Antibody Fv variants against a HicB family antitoxin

The target is the HicB family antitoxin of a toxin-antitoxin system: MTTAKKAERTLQQVKMPDDLHRAIKMKAVQDDVLMQEVFDEAMKKLIADRKTKKIQYLASPREGKSRSFWLRDSILTEVQSAAEQDDVPVNRVEYTALVRFFE

The starting Fv, with its heavy chain (HC) and light chain (LC) each numbered sequentially: VH: QVQLVESGGGVVRPGRSLRLSCAASGFTFSDYGMNWVRQAPGKGLEWVAYIRRIEGAPYYRDSVKGRFTISRDDSKNTLYLQMNSLRTEDTAVYYCARSSRLLSPEGRYSNAMDVWGLGTTVTVSS VL: DIVMTQSPLSLSVTPGEPASISCRSSQSFGLLKWLITLDWYLQKPGHSPQLLIYLVSNRFSGVPDRFSGSGSGTEYTLKISRVEAEDVGVYYCMQRFFPTITFGQGTKLEIK

The predicted pose of the binder on its target:
Amino acid sequence: MTTAKKAERTLQQVKMPDDLHRAIKMKAVQDDVLMQEVFDEAMKKLIADRKTKKIQYLASPREGKSRSFWLRDSILTEVQSAAEQDDVPVNRVEYTALVRFFE
Amino acid sequence: QVQLVESGGGVVRPGRSLRLSCAASGFTFSDYGMNWVRQAPGKGLEWVAYIRRIEGAPYYRDSVKGRFTISRDDSKNTLYLQMNSLRTEDTAVYYCARSSRLLSPEGRYSNAMDVWGLGTTVTVSS
Amino acid sequence: DIVMTQSPLSLSVTPGEPASISCRSSQSFGLLKWLITLDWYLQKPGHSPQLLIYLVSNRFSGVPDRFSGSGSGTEYTLKISRVEAEDVGVYYCMQRFFPTITFGQGTKLEIK
Repeated sequence: MTTAKKAERTLQQVKMPDDLHRAIKMKAVQDDVLMQEVFDEAMKKLIADRKTKKIQYLASPREGKSRSFWLRDSILTEVQSAAEQDDVPVNRVEYTALVRFFE
Repeated sequence: QVQLVESGGGVVRPGRSLRLSCAASGFTFSDYGMNWVRQAPGKGLEWVAYIRRIEGAPYYRDSVKGRFTISRDDSKNTLYLQMNSLRTEDTAVYYCARSSRLLSPEGRYSNAMDVWGLGTTVTVSS
Repeated sequence: DIVMTQSPLSLSVTPGEPASISCRSSQSFGLLKWLITLDWYLQKPGHSPQLLIYLVSNRFSGVPDRFSGSGSGTEYTLKISRVEAEDVGVYYCMQRFFPTITFGQGTKLEIK
């Protein structure tokens, strides 16, 4: 990863169960991408879905660990906008996106 | 001018070894996963081995596990295939192929093989 | 192990007519659909393979829009809406499922 790529990303922290974290890792290996790129993909899917469907946001999980992902700034802007418009915290949008992506 | 050039093919007896090389140019080699794909005379394509860009983790078809070793040297822009204990069924043209990083509309990166070499011929015969 | 079965193994097409090639995977991925890949390649006579379609339906750069891919689950299809003389060769599907990569056996397309 180059310095220029990292400068275009912002750190996000999302609490999640271990099995969701393993699914992200599995996908990353399959596609030969970094886990942060799987995170990008999941966020973009939720943003696209939201244009045609009302999103039902999930509560934060009771069990699990906080996990860190560097999210592309252009995608984060869209996630933040969705969170504001739908009156939910950003990390709930992000968690919901991940759960929906692996359904 | 993205290019892959294989070398190291030849005629050998069963049980012997060969090392294939693939020289890459025109792209940042370390950004891509790499493959060896072979084609026996008159037959179809057969994947042999893959090595990830991330951590250089290798993967093999079952019939070559323990005999073949895929490796890469990013400082030399070169992919290798060490082939030990060669068998007559290993006779083929061996292609070097780059796994793409093409992005789908949904934001998924593809590993489809977007660049191929011309191949190097390995003949294993008594 | 995954077996990719192509049908037909050979076809002969009059220029300007459509062609359809199917690819069947021996394994259903069910709940692991987010791992599924399917790519199509063409090997013209005397040449190395070239990528046509990646991730089921996406045309690679420079591939004419008469080529299209579709499918899901275990069934995938490559269609050529109007076959041209330069489309002659052997078509391969390929599925990647960690840790294996498997080609179909190939479909030879010829011009009548």

All structures and binding outcomes here are computed estimates, and none has been measured.

The first mutant carries L to R at HC position 103 and F to Y at LC position 98, and its predicted affinity is higher. The arginine just reaches target E41, an opposite charge. The tyrosine keeps a backbone hydrogen bond to target Q30, while its packing shifts from target V29 and Q30 to M26 and V29. Other contacts rearrange, and HC R108 loses its salt bridge to target D31. Either substitution may be responsible, and both enter the baseline.

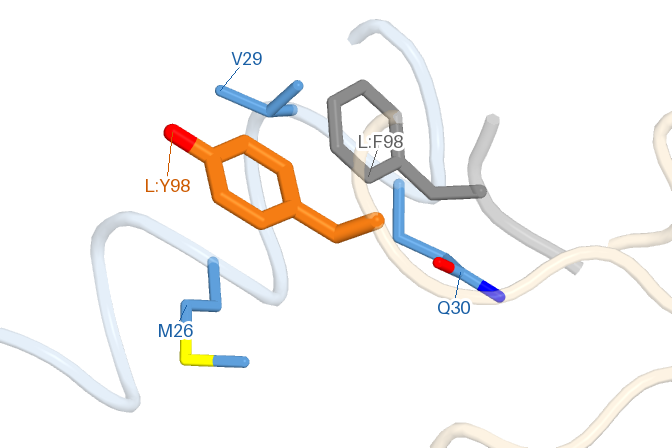
F to Y at LC position 98 beside target M26, V29 and Q30, with the old side chain gray, the new one orange and target residues blue. Each close-up shows one of several predicted models, with close polar atoms joined by dashes; the text goes by what most predictions agree on, which may be fewer bonds.

Combining R to L at HC position 103 with Y to W at HC position 109 leaves the prediction about level. The light touch on target E41 disappears, and the tryptophan rests on target D31 alone, where tyrosine also covers V33. The baseline stands.

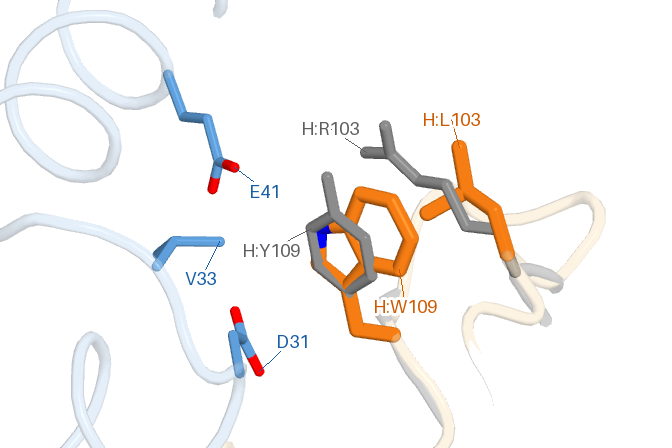
HC W109 and L103 with target D31, V33 and E41.

With R to K at HC position 53 and L to E at LC position 35, the mutant comes out behind in the prediction. Lysine reproduces the arginine's contacts with target D32. Glutamate, however, gives up the leucine's packing against target M26, K27 and Q30 and its backbone hydrogen bond to Q30. Putting a charge in this nonpolar contact is the likelier cause.

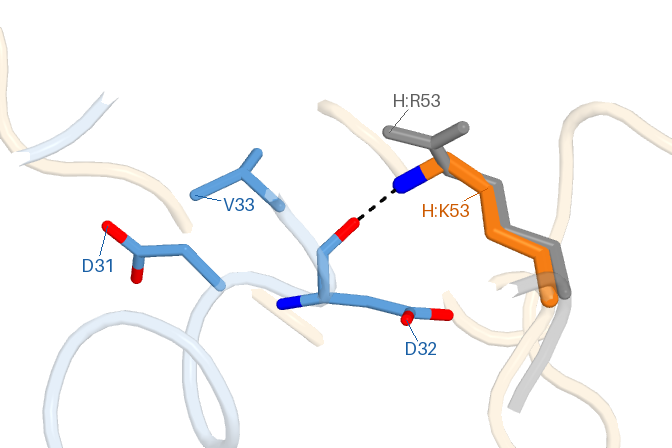
R to K at HC position 53, near target D31, D32 and V33.

Two conservative substitutions, I to L at HC position 54 and Y to F at HC position 59, give a predicted loss. The leucine still lies against target V33 and L34, and the ring against target V29. LC Y98 loses its backbone hydrogen bond to target Q30, but the contacts at the substituted sites do not explain the result.

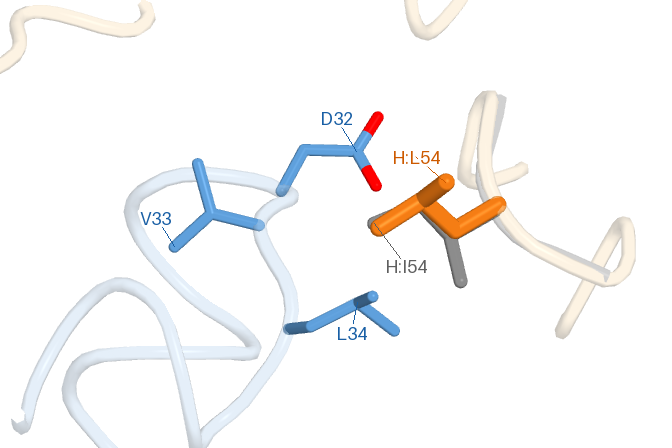
I to L at HC position 54, near target D32, V33 and L34.

Predicted affinity is lower with Y to F at HC position 50 and N to E at HC position 111. Removing the hydroxyl removes a hydrogen bond to target D32, and the glutamate brings a negative charge close to that same aspartate. Both changes plausibly make D32 harder to bury.

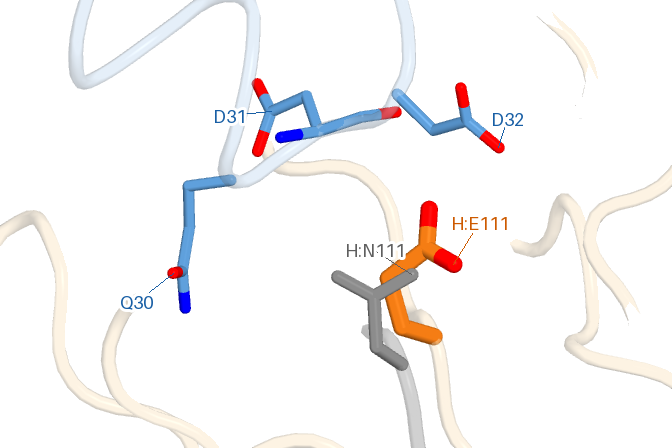
N to E at HC position 111, near target Q30, D31 and D32.

Y to W at HC position 109, paired with P to V at LC position 99, brings a predicted gain. This time the tryptophan spans target D31 and V33, and the valine grazes target V29, where proline has no steady contact. Extra nonpolar surface may help, though the two contributions cannot be separated. This mutant becomes the baseline.

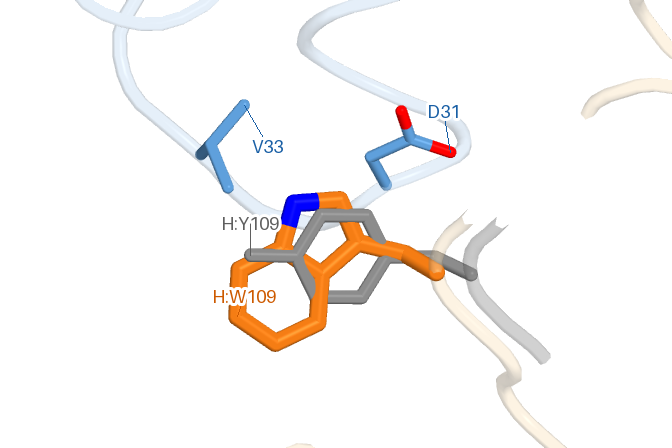
Y to W at HC position 109, near target D31 and V33.

The mutant with G to R at HC position 33 and T to N at LC position 37 falls far behind in the prediction. The arginine bonds to the backbone of target V29, but HC Y50 and HC I54 both lose hydrogen bonds to target D32. The asparagine, like threonine, only brushes target Q30. A long side chain in place of glycine probably crowds the site around D32.

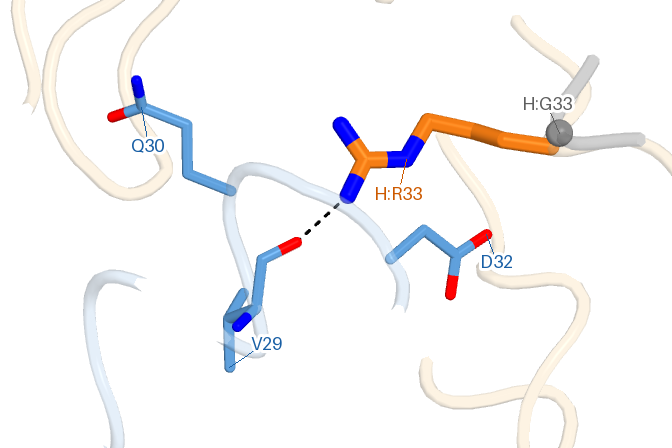
G to R at HC position 33, near target V29, Q30 and D32.

R to L at HC position 53 with R to S at LC position 96 produces a large predicted loss. Leucine keeps the bond from its own backbone to target D32 but loses the arginine's packing there and its bond to the D32 backbone. Serine drops a marginal contact with target V29. HC R52, HC Y59 and LC Y98 also lose contacts, suggesting a disturbance across both chains.

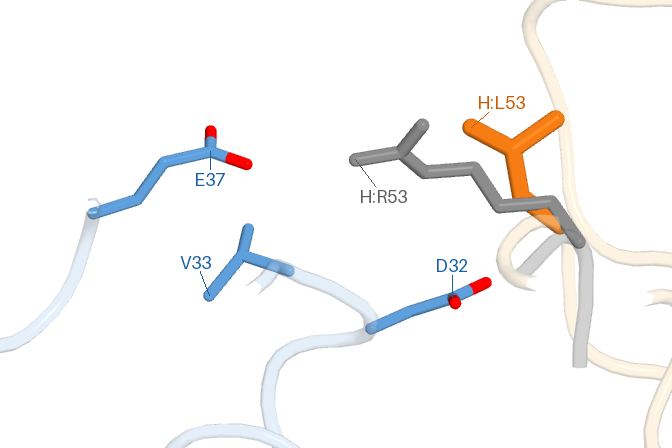
R to L at HC position 53, near target D32, V33 and E37.

T to S at LC position 37 and V to L at LC position 99 leave predicted affinity essentially unchanged. Serine loses a faint contact with target Q30. Leucine sits more fully against target V29, but HC Y59 ceases to, so one contact may simply replace another. Neither substitution is kept.

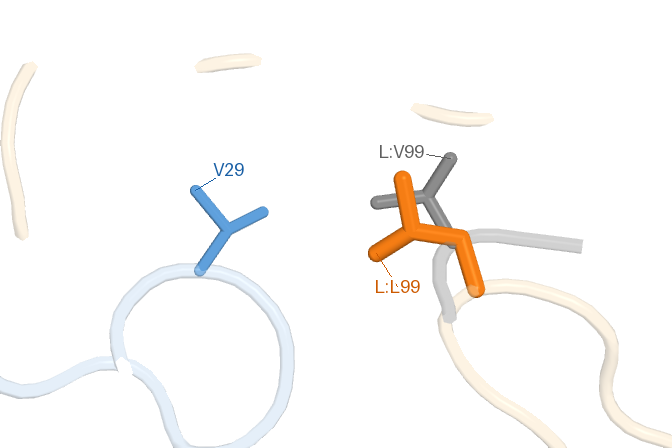
V to L at LC position 99, beside target V29.

Making F to E at LC position 97 and Y to N at LC position 98 lowers predicted affinity. Glutamate has no stable target contact, and asparagine only skims target M26 and Q30. The tyrosine's packing on target M26 and V29 and its backbone bond to Q30 are gone, which suggests that these polar residues cannot stand in for the rings.

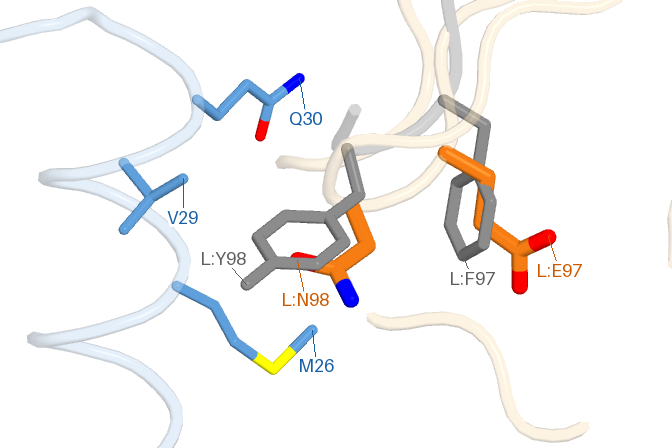
LC N98 and E97 with target M26, V29 and Q30.

R to L at HC position 103 and W to A at LC position 34 together come out behind in the prediction. In the current baseline the arginine forms a salt bridge with target E41, which leucine cannot make. Alanine retains the tryptophan's contact with target F102 but not those with A23 and K27. Either loss could matter.

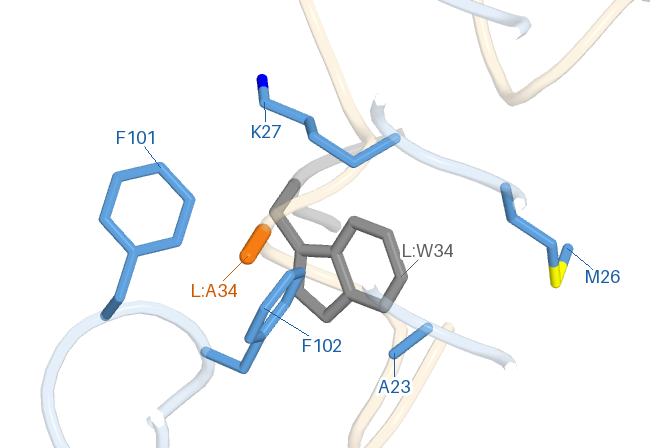
W to A at LC position 34, near target A23, K27 and F102.

With I to K at HC position 54 and R to H at HC position 103, predicted affinity is far lower. The complex cannot be modelled reliably, so the new contacts are unknown. Lysine would put a charge against nonpolar target V33 and L34, and the shorter, mostly neutral histidine is unlikely to keep the salt bridge to target E41.

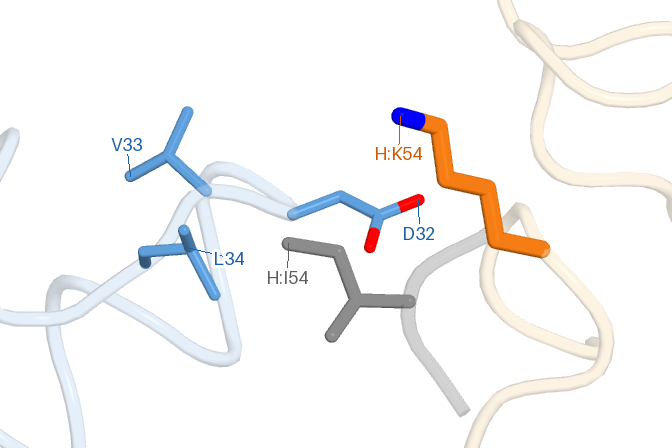
I to K at HC position 54, laid onto the baseline pose near target D32, V33 and L34.

W to N at HC position 109 plus R to Y at LC position 96 yields a predicted loss. Asparagine adds a hydrogen bond to target D31, and tyrosine settles against target Q30. However, HC position 109 no longer covers target V33, and LC W34 parts from target K27. The new contacts apparently do not repay the lost packing.

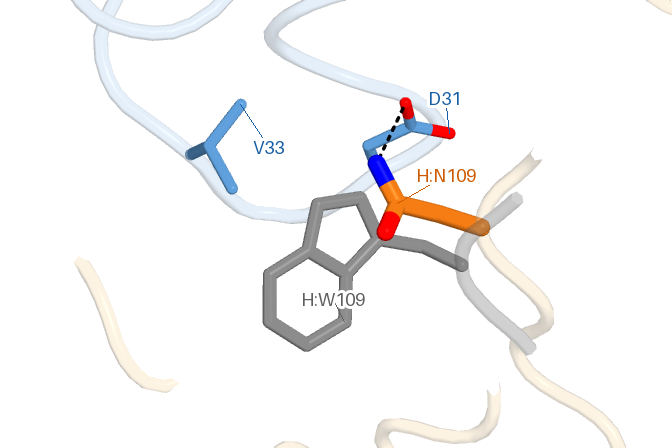
W to N at HC position 109, near target D31 and V33.

G to H at HC position 33 and Y to F at LC position 98 put the mutant far behind in the prediction, with no dependable binding geometry. Since the starting Fv forms an interface with LC F98, suspicion falls on the histidine, another bulky replacement for the glycine beside target D32.

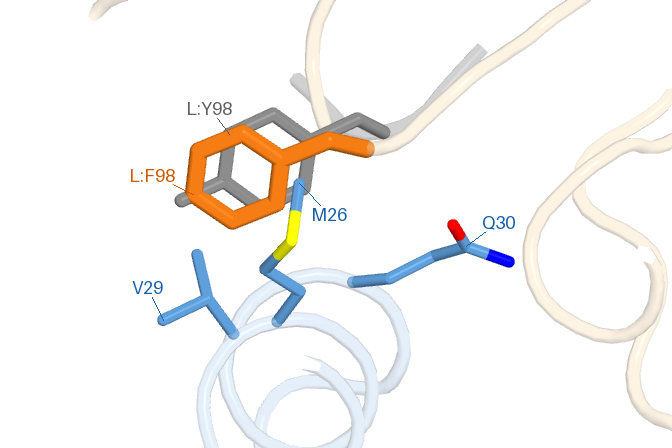
Y to F at LC position 98, near target M26, V29 and Q30.

For R to M at HC position 103 with W to N at HC position 109, predicted affinity is lower. Methionine is long but uncharged, and the salt bridge to target E41 vanishes. Asparagine again meets target D31 without covering V33. Both losses may contribute.

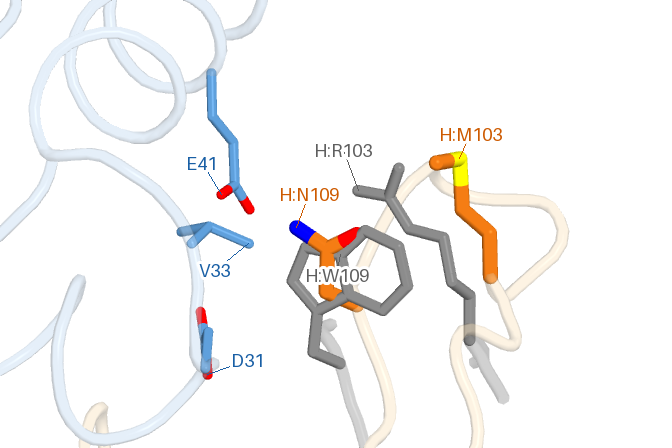
HC N109 and M103 with target D31, V33 and E41.

G to H at HC position 33, now with R to S at HC position 52, gives a large predicted loss, and no trustworthy pose emerges. In the baseline, the arginine forms a salt bridge with target D32, lies against V29 and bonds to the backbones of A28 and V33. Serine could hardly span that network, although the histidine alone might account for the outcome.

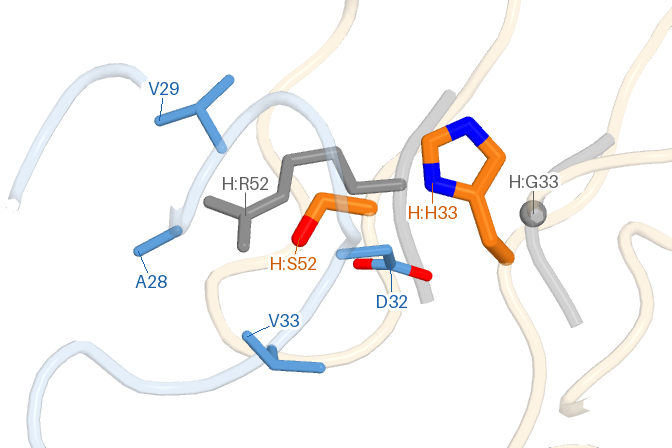
HC S52 and H33 with target A28, V29, D32 and V33.

W to M at LC position 34 and F to Y at LC position 97 come out ahead in the prediction. Methionine keeps the contact with target F102, adds F101 and bonds through its backbone to target K27. LC L32 and LC L35 take over the tryptophan's packing on target A23 and K27, while the tyrosine only grazes target M26 and Q30. A flexible nonpolar side chain may let the loop fit these helices better, but its effect is not isolated. Both substitutions are kept.

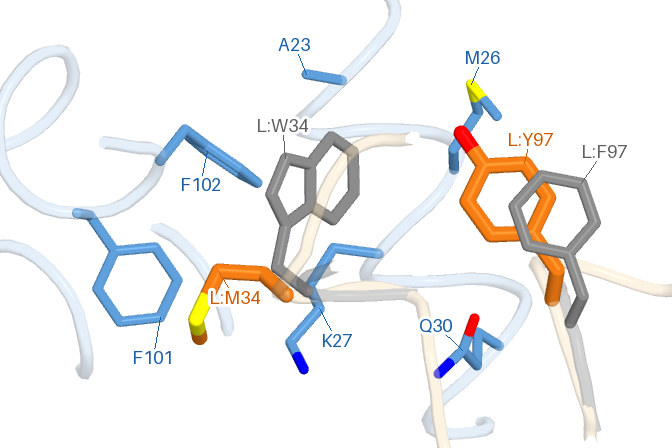
LC M34 and Y97 with target A23, M26, K27, Q30, F101 and F102.

This mutant is the best overall, with far higher predicted affinity than the start. It carries HC R103 and W109 and LC M34, Y97, Y98 and V99: VH: QVQLVESGGGVVRPGRSLRLSCAASGFTFSDYGMNWVRQAPGKGLEWVAYIRRIEGAPYYRDSVKGRFTISRDDSKNTLYLQMNSLRTEDTAVYYCARSSRLRSPEGRWSNAMDVWGLGTTVTVSS VL: DIVMTQSPLSLSVTPGEPASISCRSSQSFGLLKMLITLDWYLQKPGHSPQLLIYLVSNRFSGVPDRFSGSGSGTEYTLKISRVEAEDVGVYYCMQRYYVTITFGQGTKLEIK

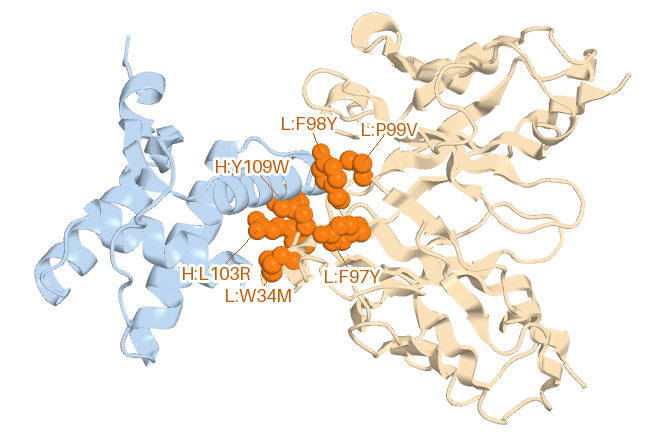
The final complex, with the target pale blue, the binder pale orange and side chains that differ from the start as orange spheres.

The predictions favor a binder that surrounds target loop residue D32 with hydrogen bond donors and positive charge, supplied by HC Y50, R52 and R53. Beside this polar center they favor nonpolar cover, with HC I54 on target V33 and L34 and a large ring at HC position 109 across target D31 and V33. HC R103 adds a charge partner for target E41. Along the target's helices, they favor nonpolar LC M34 against target F101 and F102, and aliphatic LC L35 and aromatic LC Y98 against target M26, both with backbone bonds to target Q30.

Because the substitutions come in pairs, these preferences are inferences. On the same footing, the predictions argue against bulk at HC G33, an acid near target D32, a charge at HC position 54 or LC position 35, and small polar replacements for the rings at HC position 109 and LC position 98.